A nanobody against a phage head-tail joining protein

The starting design was a nanobody of 126 residues, modelled with all three of its CDR loops against the strands and an adjoining loop of a phage head-tail joining protein. The structures are computed, and every effect on binding is a judgement from a prediction of the interface, not a measurement.

The target sequence was: MSYGKLNTYIDLVQKTKVLDSEGFMTESDVVVASVRAYREGRHGTEKWANRAAFSEATDLFRFRCIPGVTVTTAMVVVNDGVRFEVTSVEDVKGRGMYIEVLAKEMKPSG

The starting nanobody sequence was: EVQLLESGGGLVQAGDSLRLSCAASGRTDDIILDGWFRQAPGKEREFVAAINRYNGVTYYADSVKGRFTISRDNAKNTVYLQMNSLKPEDTAIYYCAAAEEFSLNLAKEPSFYDYWGQGTQVTVSS

Folding the sequences together gives this model.
């Protein structure tokens, strides 16, 4: 397994409260960051597999820390048009350089 | 490294249009954000427009909304700024810039961008 190759792109999306044309607060999806990322499915490393045993996470994403952005579990990852709800966030080795996100694929309603 | 080269500047009259181009060369695969900035004499460099290469979303300074359009030709690795309805206050040196990340909070800040062109002069006379 390789963790060092950033092989895809993601958007980090956050719901933001905005005023609509009538002055009411409403929620809007806003892309707050975009970055190259490593993506790996559930069959990754032992660390990822152990974390996934207690969650519904379907994917791991790893990317560099992004200036001006704090990644939270309230965010959504969008990769190739597919949305993933963030279930956990970890600063890799506590060094402020890389973030790992466990995320669950969001199914369309219906 | 990444190298950016602007072209398309010139002297025009108020109401005219110009299209600026920014050709990128070198290791451009990691670039996510392209931007245009401008600097008028005696003023600080200010944000004009940006485009996210990955998702295509565009951003504009309020002073240029509706008049300027940023776009990108991926095959030519070139970013454009179409400037319509030019005004004398648009007179400036225009710089293209590029960054390897996008941050909504910082995309309007010159210090966020990793690579810069040399600039092209746009002069709009009355």
């Amino acid at each position: 397994m390789s963790y060092g190759k950033l092989n895809t792109y993601i958007d980090l999306v956050q719901k933001t409260k905005v005023l609509d044309s009538e002055g009411f607060m409403t929620e809007s999806d806003v892309v707050v960051a975009s970055v190259r990322a490593y993506r790996e499915g559930r069959h990754g490393t032992e660390k990822w597999a152990n974390r996934a045993a207690f969650s519904e996470a379907t994917d791991l994403f790893r990317f560099r820390c992004i200036p001006g952005v704090t990644v939270t579990t309230a965010m959504v990852v969008v990769n190739d048009g597919v949305r993933f709800e963030v279930t956990s966030v970890e600063d890799v080795k506590g060094r402020g350089m890389y973030i790992e996100v466990l995320a669950k694929e969001m199914k369309p309603s219906g | 490294e990444v190298q950016l080269l602007e072209s398309g500047g010139g002297l025009v009259q108020a109401g005219d249009s110009l299209r600026l181009s920014c050709a990128a060369s070198g290791r451009t695969d990691d670039i996510i954000l392209d931007g245009w900035f401008r600097q008028a004499p005696g003023k600080e460099r200010e944000f004009v427009a940006a485009i996210n290469r990955y998702n295509g979303v565009t951003y504009y300074a309020d002073s240029v909304k509706g008049r300027f359009t940023i776009s990108r030709d991926n095959a030519k690795n070139t970013v454009y700024l179409q400037m319509n309805s030019l005004k004398p206050e648009d007179t400036a040196i225009y710089y293209c810039a590029a960054a390897e990340e996008f941050s909504l909070n910082l995309a309007k800040e010159p210090s966020f961008y990793d690579y810069w062109g040399q600039g092209t002069q746009v002069t709009v006379s009355s």

Residues are numbered sequentially along each chain, without an antibody numbering scheme. The binder's CDR3 lay along the target strand from Val31 to Ser34. Binder Phe102 covered that stretch and shared a backbone hydrogen bond with Ser34, while binder Leu104 did the same with Val32. Further along CDR3, Ser103, Asn105, Leu106 and Phe112 met the target loop at Pro67 and Gly68.

In CDR1, Asp30 formed a salt bridge with target Arg36, the backbone of Asp29 bonded to target Tyr9, and Ile32 rested against target Tyr9, Ser34 and Val35. In CDR2, Tyr54 lay over target Tyr9, Ile10 and Asp11, while Asn52 and Asn55 made hydrogen bonds to target Ser34 and Asp11, respectively. Each mutant was made from the current lead and compared with it, beginning with this design.

Mutant 1. The binder was changed by putting leucine in place of Phe102, in CDR3, and the predicted consequence was a severe impairment of binding. Phenylalanine had spread across target Val31, Val32, Ala33 and Ser34. With leucine, the complex could not be modelled reliably, so there were no new contacts to read. Leucine is also hydrophobic, which suggests that its shorter, branched shape was a poor fit for this stretch of strand. The starting design remained the current lead.

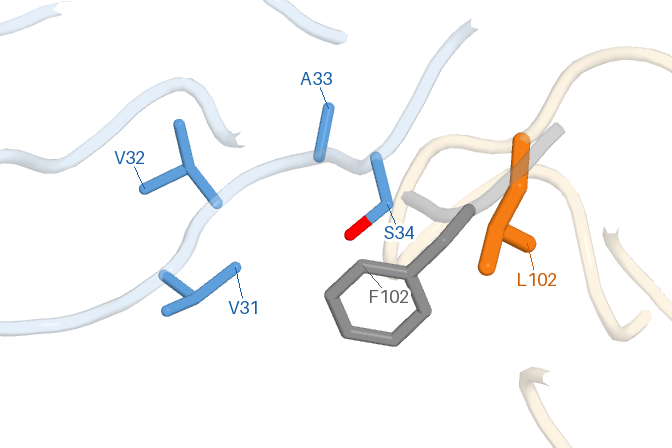
Leucine in place of binder Phe102 beside target Val31 to Ser34, with the old side chain in gray, the new one in orange and the target's residues in blue. Dashes in these pictures mark polar contacts in a single prediction; the description keeps to bonds found in a majority of the models.

Mutant 2. Phenylalanine in place of Tyr54, in CDR2, was a predicted gain for binding. Tyrosine had made hydrogen bonds to the backbone of target Tyr9 and Asp80, and had lain against Tyr9, Ile10 and Asp11. Phenylalanine, the same ring without the hydroxyl, kept only the contact with Tyr9. Those hydrogen bonds were apparently dispensable, although the contacts did not explain why the mutant should do better. It became the current lead.

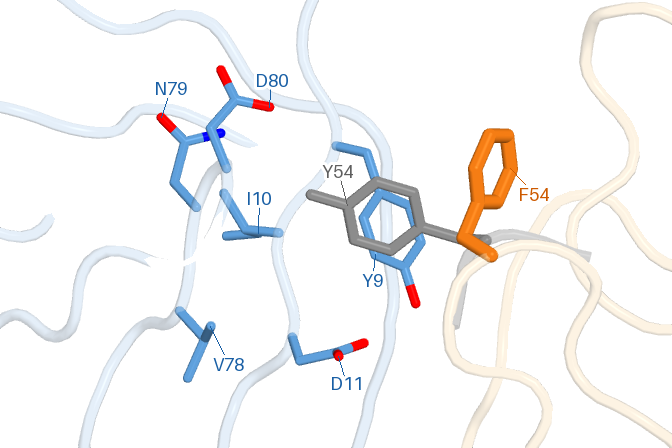
Phenylalanine in place of binder Tyr54, with target Tyr9, Ile10, Asp11 and Asp80.

Mutant 3. According to the prediction, the mutant with methionine in place of Glu101, in CDR3, bound the target better than the current lead. Glutamate had rested against target Val35. Methionine kept that contact and also reached target Arg64 and Ile66. A flexible, uncharged side chain plausibly suited the valine and isoleucine better than a carboxylate, which is costly to take out of water, even with an arginine nearby. This mutant, carrying both Phe54 and Met101, became the current lead.

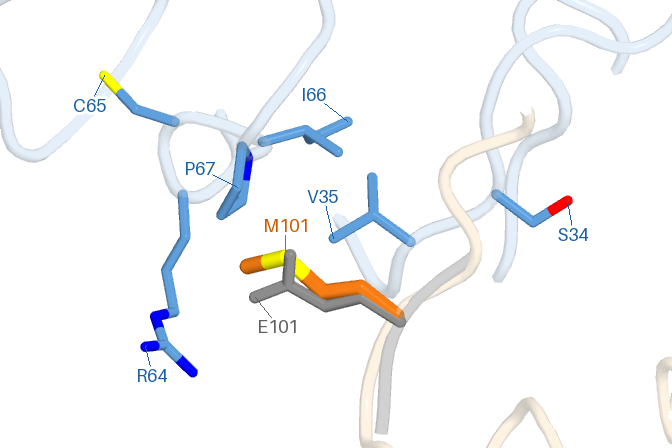
Methionine in place of binder Glu101, with target Val35, Arg64 and Ile66.

Mutant 4. With isoleucine in place of Val57, in CDR2, predicted affinity was neither gained nor lost. Valine had made no consistent contact with the target, whereas the slightly longer isoleucine reached target Val31. A hydrogen bond also appeared between binder Asn55 and target Tyr9. A small hydrophobic addition at what seemed to be the edge of the interface brought no evident benefit, and the mutation was not carried forward.

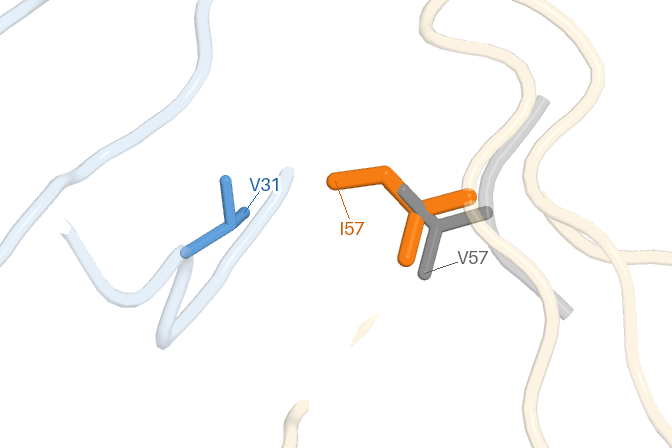
Isoleucine in place of binder Val57, with target Val31.

Mutant 5. Glycine in place of Ser111, in CDR3, yielded a binder predicted to be equivalent to the current lead. Neither residue stayed in contact with the target, so removing the side chain took nothing from the interface. The bond from binder Asn55 to target Tyr9 appeared again, far from the mutation, which hinted that it formed easily and counted for little. Ser111 was retained.

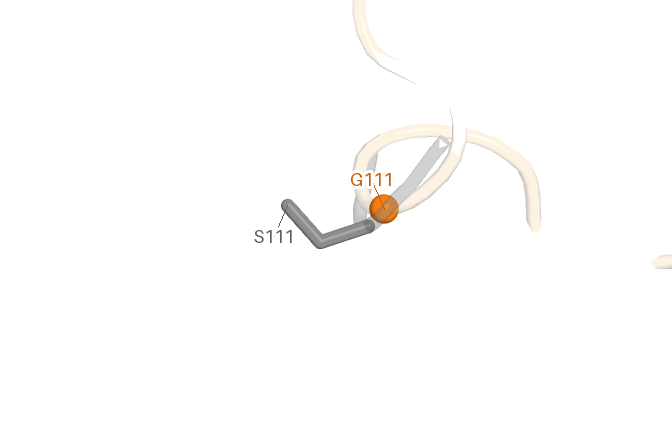
Glycine in place of binder Ser111, with no target residue near enough to be drawn.

Mutant 6. Proline in place of Ser103, in CDR3, was predicted to disfavor complex formation strongly. Serine had made a hydrogen bond to the backbone of target Pro67. The new proline only grazed target Val32, Ala33, Ile66, Pro67 and Val69. Nearby, binder Phe102 lost its contact with target Val32, and binder Leu106 lost its contact with target Gly68.

Proline has neither a hydroxyl nor a backbone NH to donate, and its ring restricts the chain. Sitting between two residues that paired with the target strand, it may have both removed a bond and distorted the loop. This mutant could not separate those effects, and it was set aside.

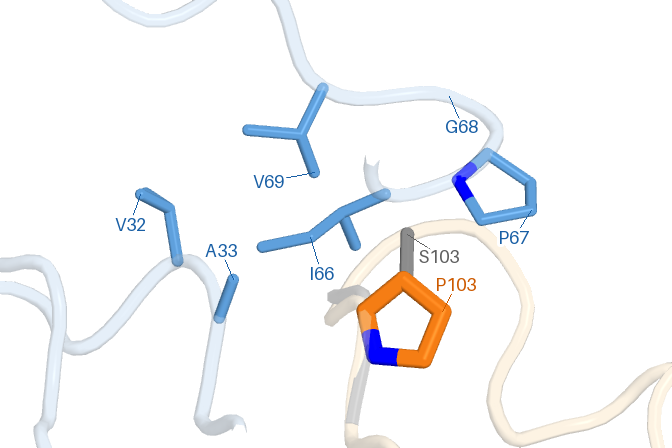
Proline in place of binder Ser103, with target Val32, Ala33 and Ile66 to Val69.

Mutant 7. The binder was changed by putting methionine in place of Phe102, and what followed for predicted binding was no net effect. Methionine preserved the contacts with target Val31, Ala33 and Ser34, along with the backbone bond to Ser34, but gave up Val32. Binder Asn55 again bonded to target Tyr9. An aromatic ring was therefore not required here. A long, unbranched side chain could probably follow the strand in a way that leucine could not, though leucine had been tried in an earlier background. The current lead kept Phe102.

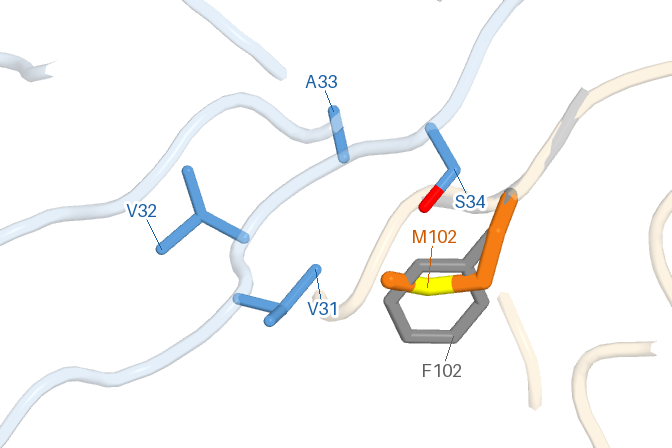
Methionine in place of binder Phe102, with target Val31 to Ser34.

Mutant 8. Alanine in place of Asp30, in CDR1, was binding-neutral in the prediction. Aspartate had lain against target Arg36 and formed a salt bridge with it, while alanine only brushed the arginine. Salt bridges open to water often contribute little, because water solvates the separated charges well, and that may have been the case here. Asp30 stayed.

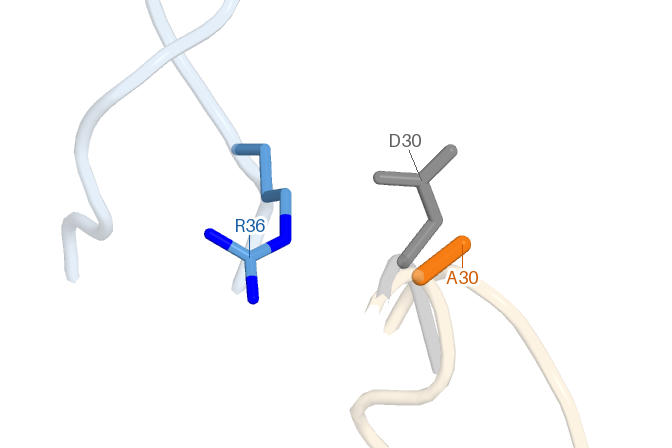
Alanine in place of binder Asp30, with target Arg36.

Mutant 9. According to the prediction, the mutant with tyrosine in place of Phe54 bound no differently from the current lead. This restored the original residue, now in the presence of Met101. Where phenylalanine had touched only target Tyr9, tyrosine recovered the contacts with Ile10 and Asp11 and the bond to the Tyr9 backbone, though not the bond to Asp80. The tie tempered the earlier result: the advantage of phenylalanine may have been modest, or dependent on the rest of the binder. Phe54 was kept.

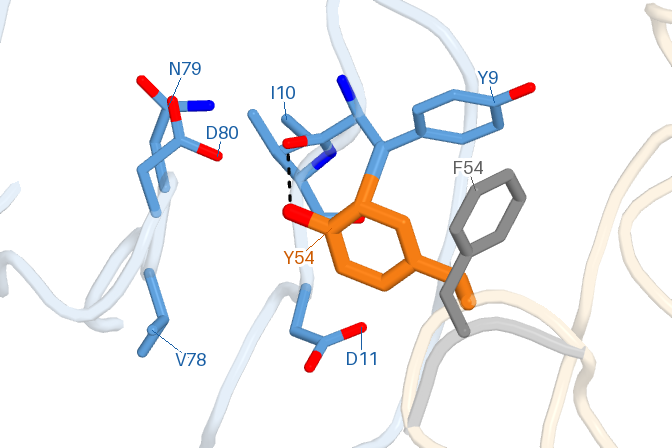
Tyrosine in place of binder Phe54, with target Tyr9, Ile10, Asp11 and Asp80.

Mutant 10. As a result of valine in place of Phe54, computed affinity neither rose nor fell. Valine kept the contact with target Tyr9 and added one with target Ser34. Around it, binder Asn52 lost a hydrogen bond that it made to Tyr9 in the current lead, the backbone of binder Asp29 gained one, and binder Asn55 settled against target Asp11. A much smaller side chain seemed to serve, with its neighbors adjusting. The current lead was unchanged.

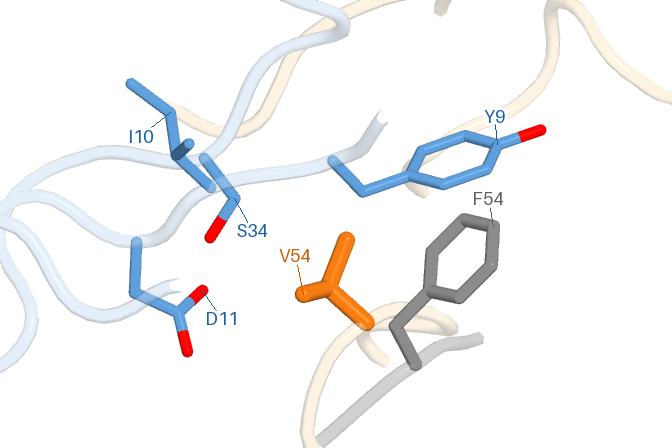
Valine in place of binder Phe54, with target Tyr9, Asp11 and Ser34.

Mutant 11. Leucine in place of Asn105, in CDR3, gave a binder modelled as equal to the current lead. Asparagine had rested against target Gly68 and bonded to its backbone. Leucine, similar in size but nonpolar, lost the bond and made only a glancing contact. That bond was apparently not one the complex depended on, and the mutation was not adopted.

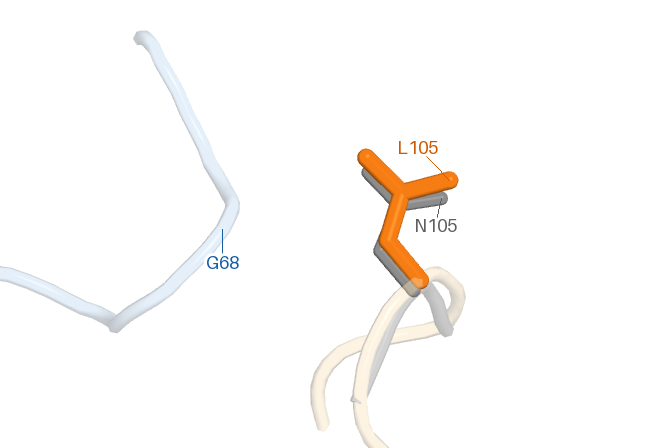
Leucine in place of binder Asn105, with target Gly68.

Mutant 12. Isoleucine in place of Leu106, in CDR3, likely left complex formation unaffected, going by the prediction. Both isomers lay against target Pro67 and Gly68, and the bond from binder Asn55 to target Tyr9 turned up once more. Proline and glycine probably offered a shallow surface that accepted a hydrophobic partner wherever its branch fell. Leu106 was retained.

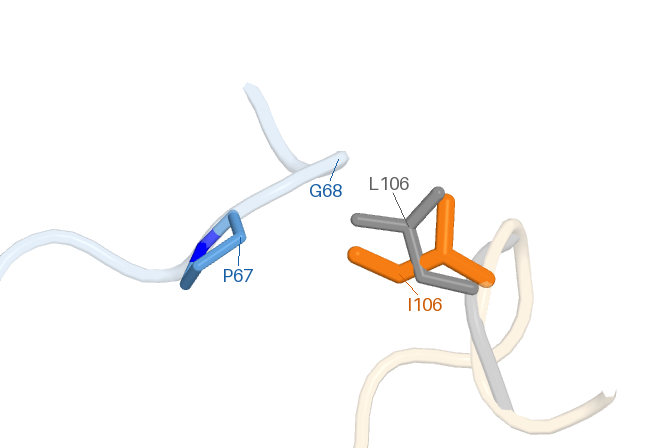
Isoleucine in place of binder Leu106, with target Pro67 and Gly68.

Mutant 13. The binder was changed by putting leucine in place of Phe54, with no net effect on predicted binding. Leucine held the contact with target Tyr9 and also reached target Ile10. As with valine, Tyr9 lost its hydrogen bond to binder Asn52 and gained one to the backbone of binder Asp29. This again suggested that hydrophobic contact with Tyr9 did not need a ring. Phe54 remained.

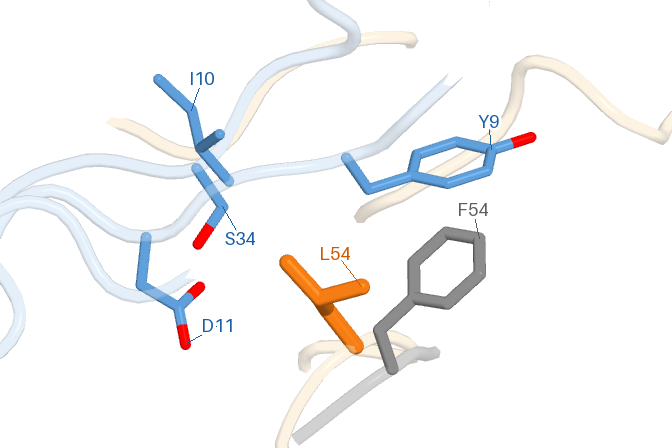
Leucine in place of binder Phe54, with target Tyr9 and Ile10.

Mutant 14. Tyrosine in place of Asp29, in CDR1, was predicted to be neutral for binding. In the current lead, aspartate made only slight contact with target Arg36. Tyrosine lay against that arginine and made hydrogen bonds to it, including through the backbone. Aromatic rings are often good partners for arginine, yet the closer contact brought no advantage. Taken with the alanine at position 30, this suggested that Arg36 offered little leverage. The mutation was left behind.

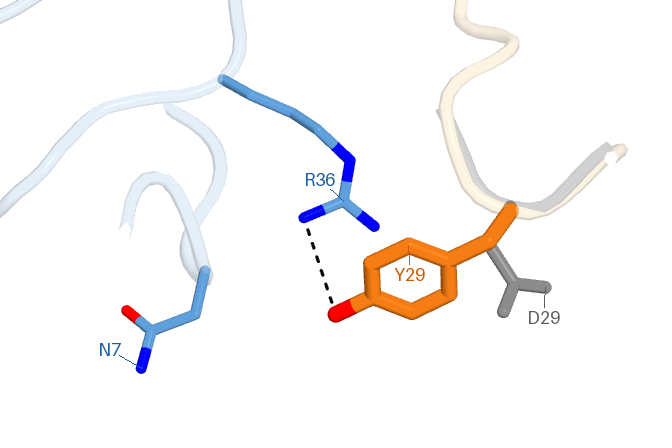
Tyrosine in place of binder Asp29, with target Asn7 and Arg36.

Mutant 15. According to the prediction, the mutant with phenylalanine in place of Leu104, in CDR3, bound about as well as the current lead. Both residues rested against target Val32 and made the same backbone-to-backbone hydrogen bond with it. The larger ring found no new partner, so the position seemed to have room to spare as long as the backbone pairing held. Leu104 was kept.

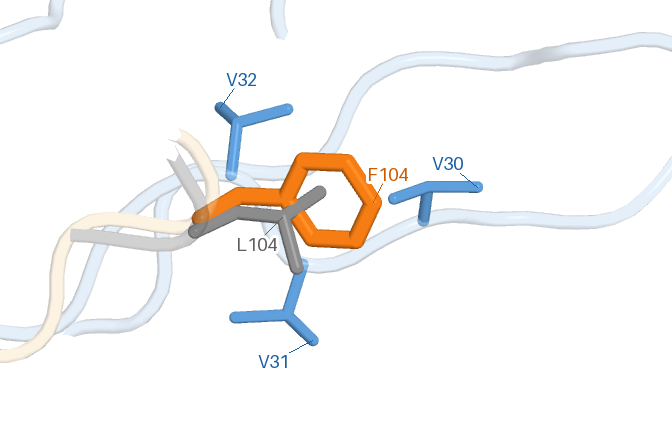
Phenylalanine in place of binder Leu104, with target Val30, Val31 and Val32.

Mutant 16. With isoleucine in place of Phe54, expected affinity was neither gained nor lost. Isoleucine, like phenylalanine, touched target Tyr9, whose hydrogen bond again passed from binder Asn52 to the backbone of binder Asp29. All three branched aliphatic residues thus produced the same exchange, with no apparent cost or benefit. The current lead stood.

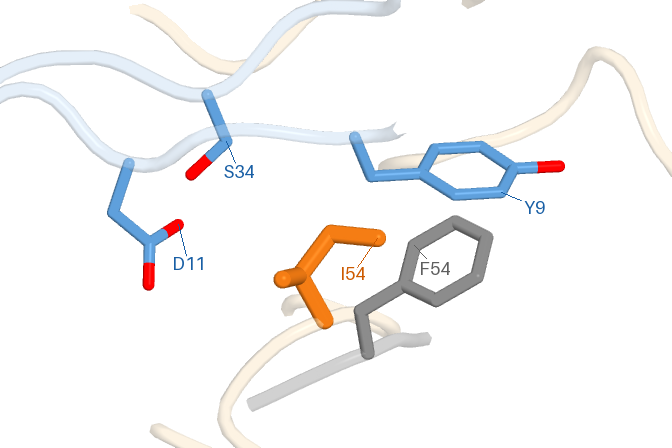
Isoleucine in place of binder Phe54, with target Tyr9, Asp11 and Ser34.

The best design overall was mutant 3, with phenylalanine in place of Tyr54 and methionine in place of Glu101. It was predicted to bind far better than the starting design, and its interface was modelled with confidence.

Its sequence was: EVQLLESGGGLVQAGDSLRLSCAASGRTDDIILDGWFRQAPGKEREFVAAINRFNGVTYYADSVKGRFTISRDNAKNTVYLQMNSLKPEDTAIYYCAAAEMFSLNLAKEPSFYDYWGQGTQVTVSS

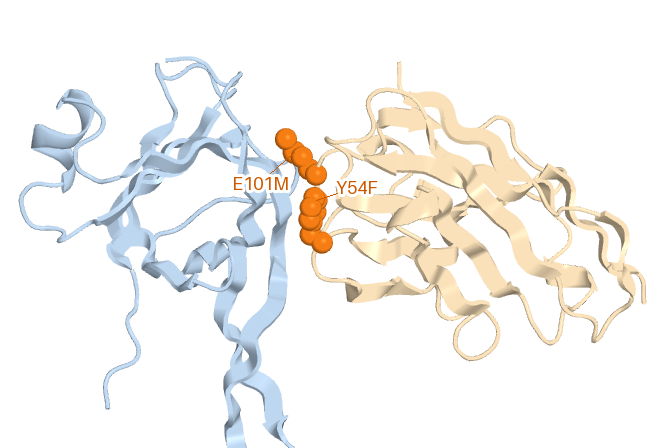
The whole final complex, with the target in pale blue, the binder in pale orange and the side chains that differ from the start as orange spheres.

For this target, the predictions favored a CDR3 that paired its backbone with target Val32 and Ser34 and then met the loop at Pro67 and Gly68. Binder positions 101 to 103 were the most sensitive of those tested. At 101, hydrophobic methionine was preferred to glutamate, reaching target Val35, Arg64 and Ile66. At 102, phenylalanine or methionine could cover the strand, and at 103, serine supplied a hydrogen bond to the Pro67 backbone. The mutations to avoid were leucine at 102 and proline at 103.

Elsewhere the predictions allowed more freedom. Binder position 54 accepted every aromatic or aliphatic residue tried against target Tyr9, with phenylalanine's edge over tyrosine seen in only one of the comparisons. Position 104 took leucine or phenylalanine, and 106 took leucine or isoleucine. Binder Ile32 and Phe112 stayed in the interface but were never varied. The salt bridge to target Arg36 and the hydrogen bond to target Gly68 could each be spared, and extra contact with Arg36 or Val31 did not help. What the predictions favored most was an undisturbed CDR3 backbone along the target strand, with well-fitting hydrophobic side chains beside it.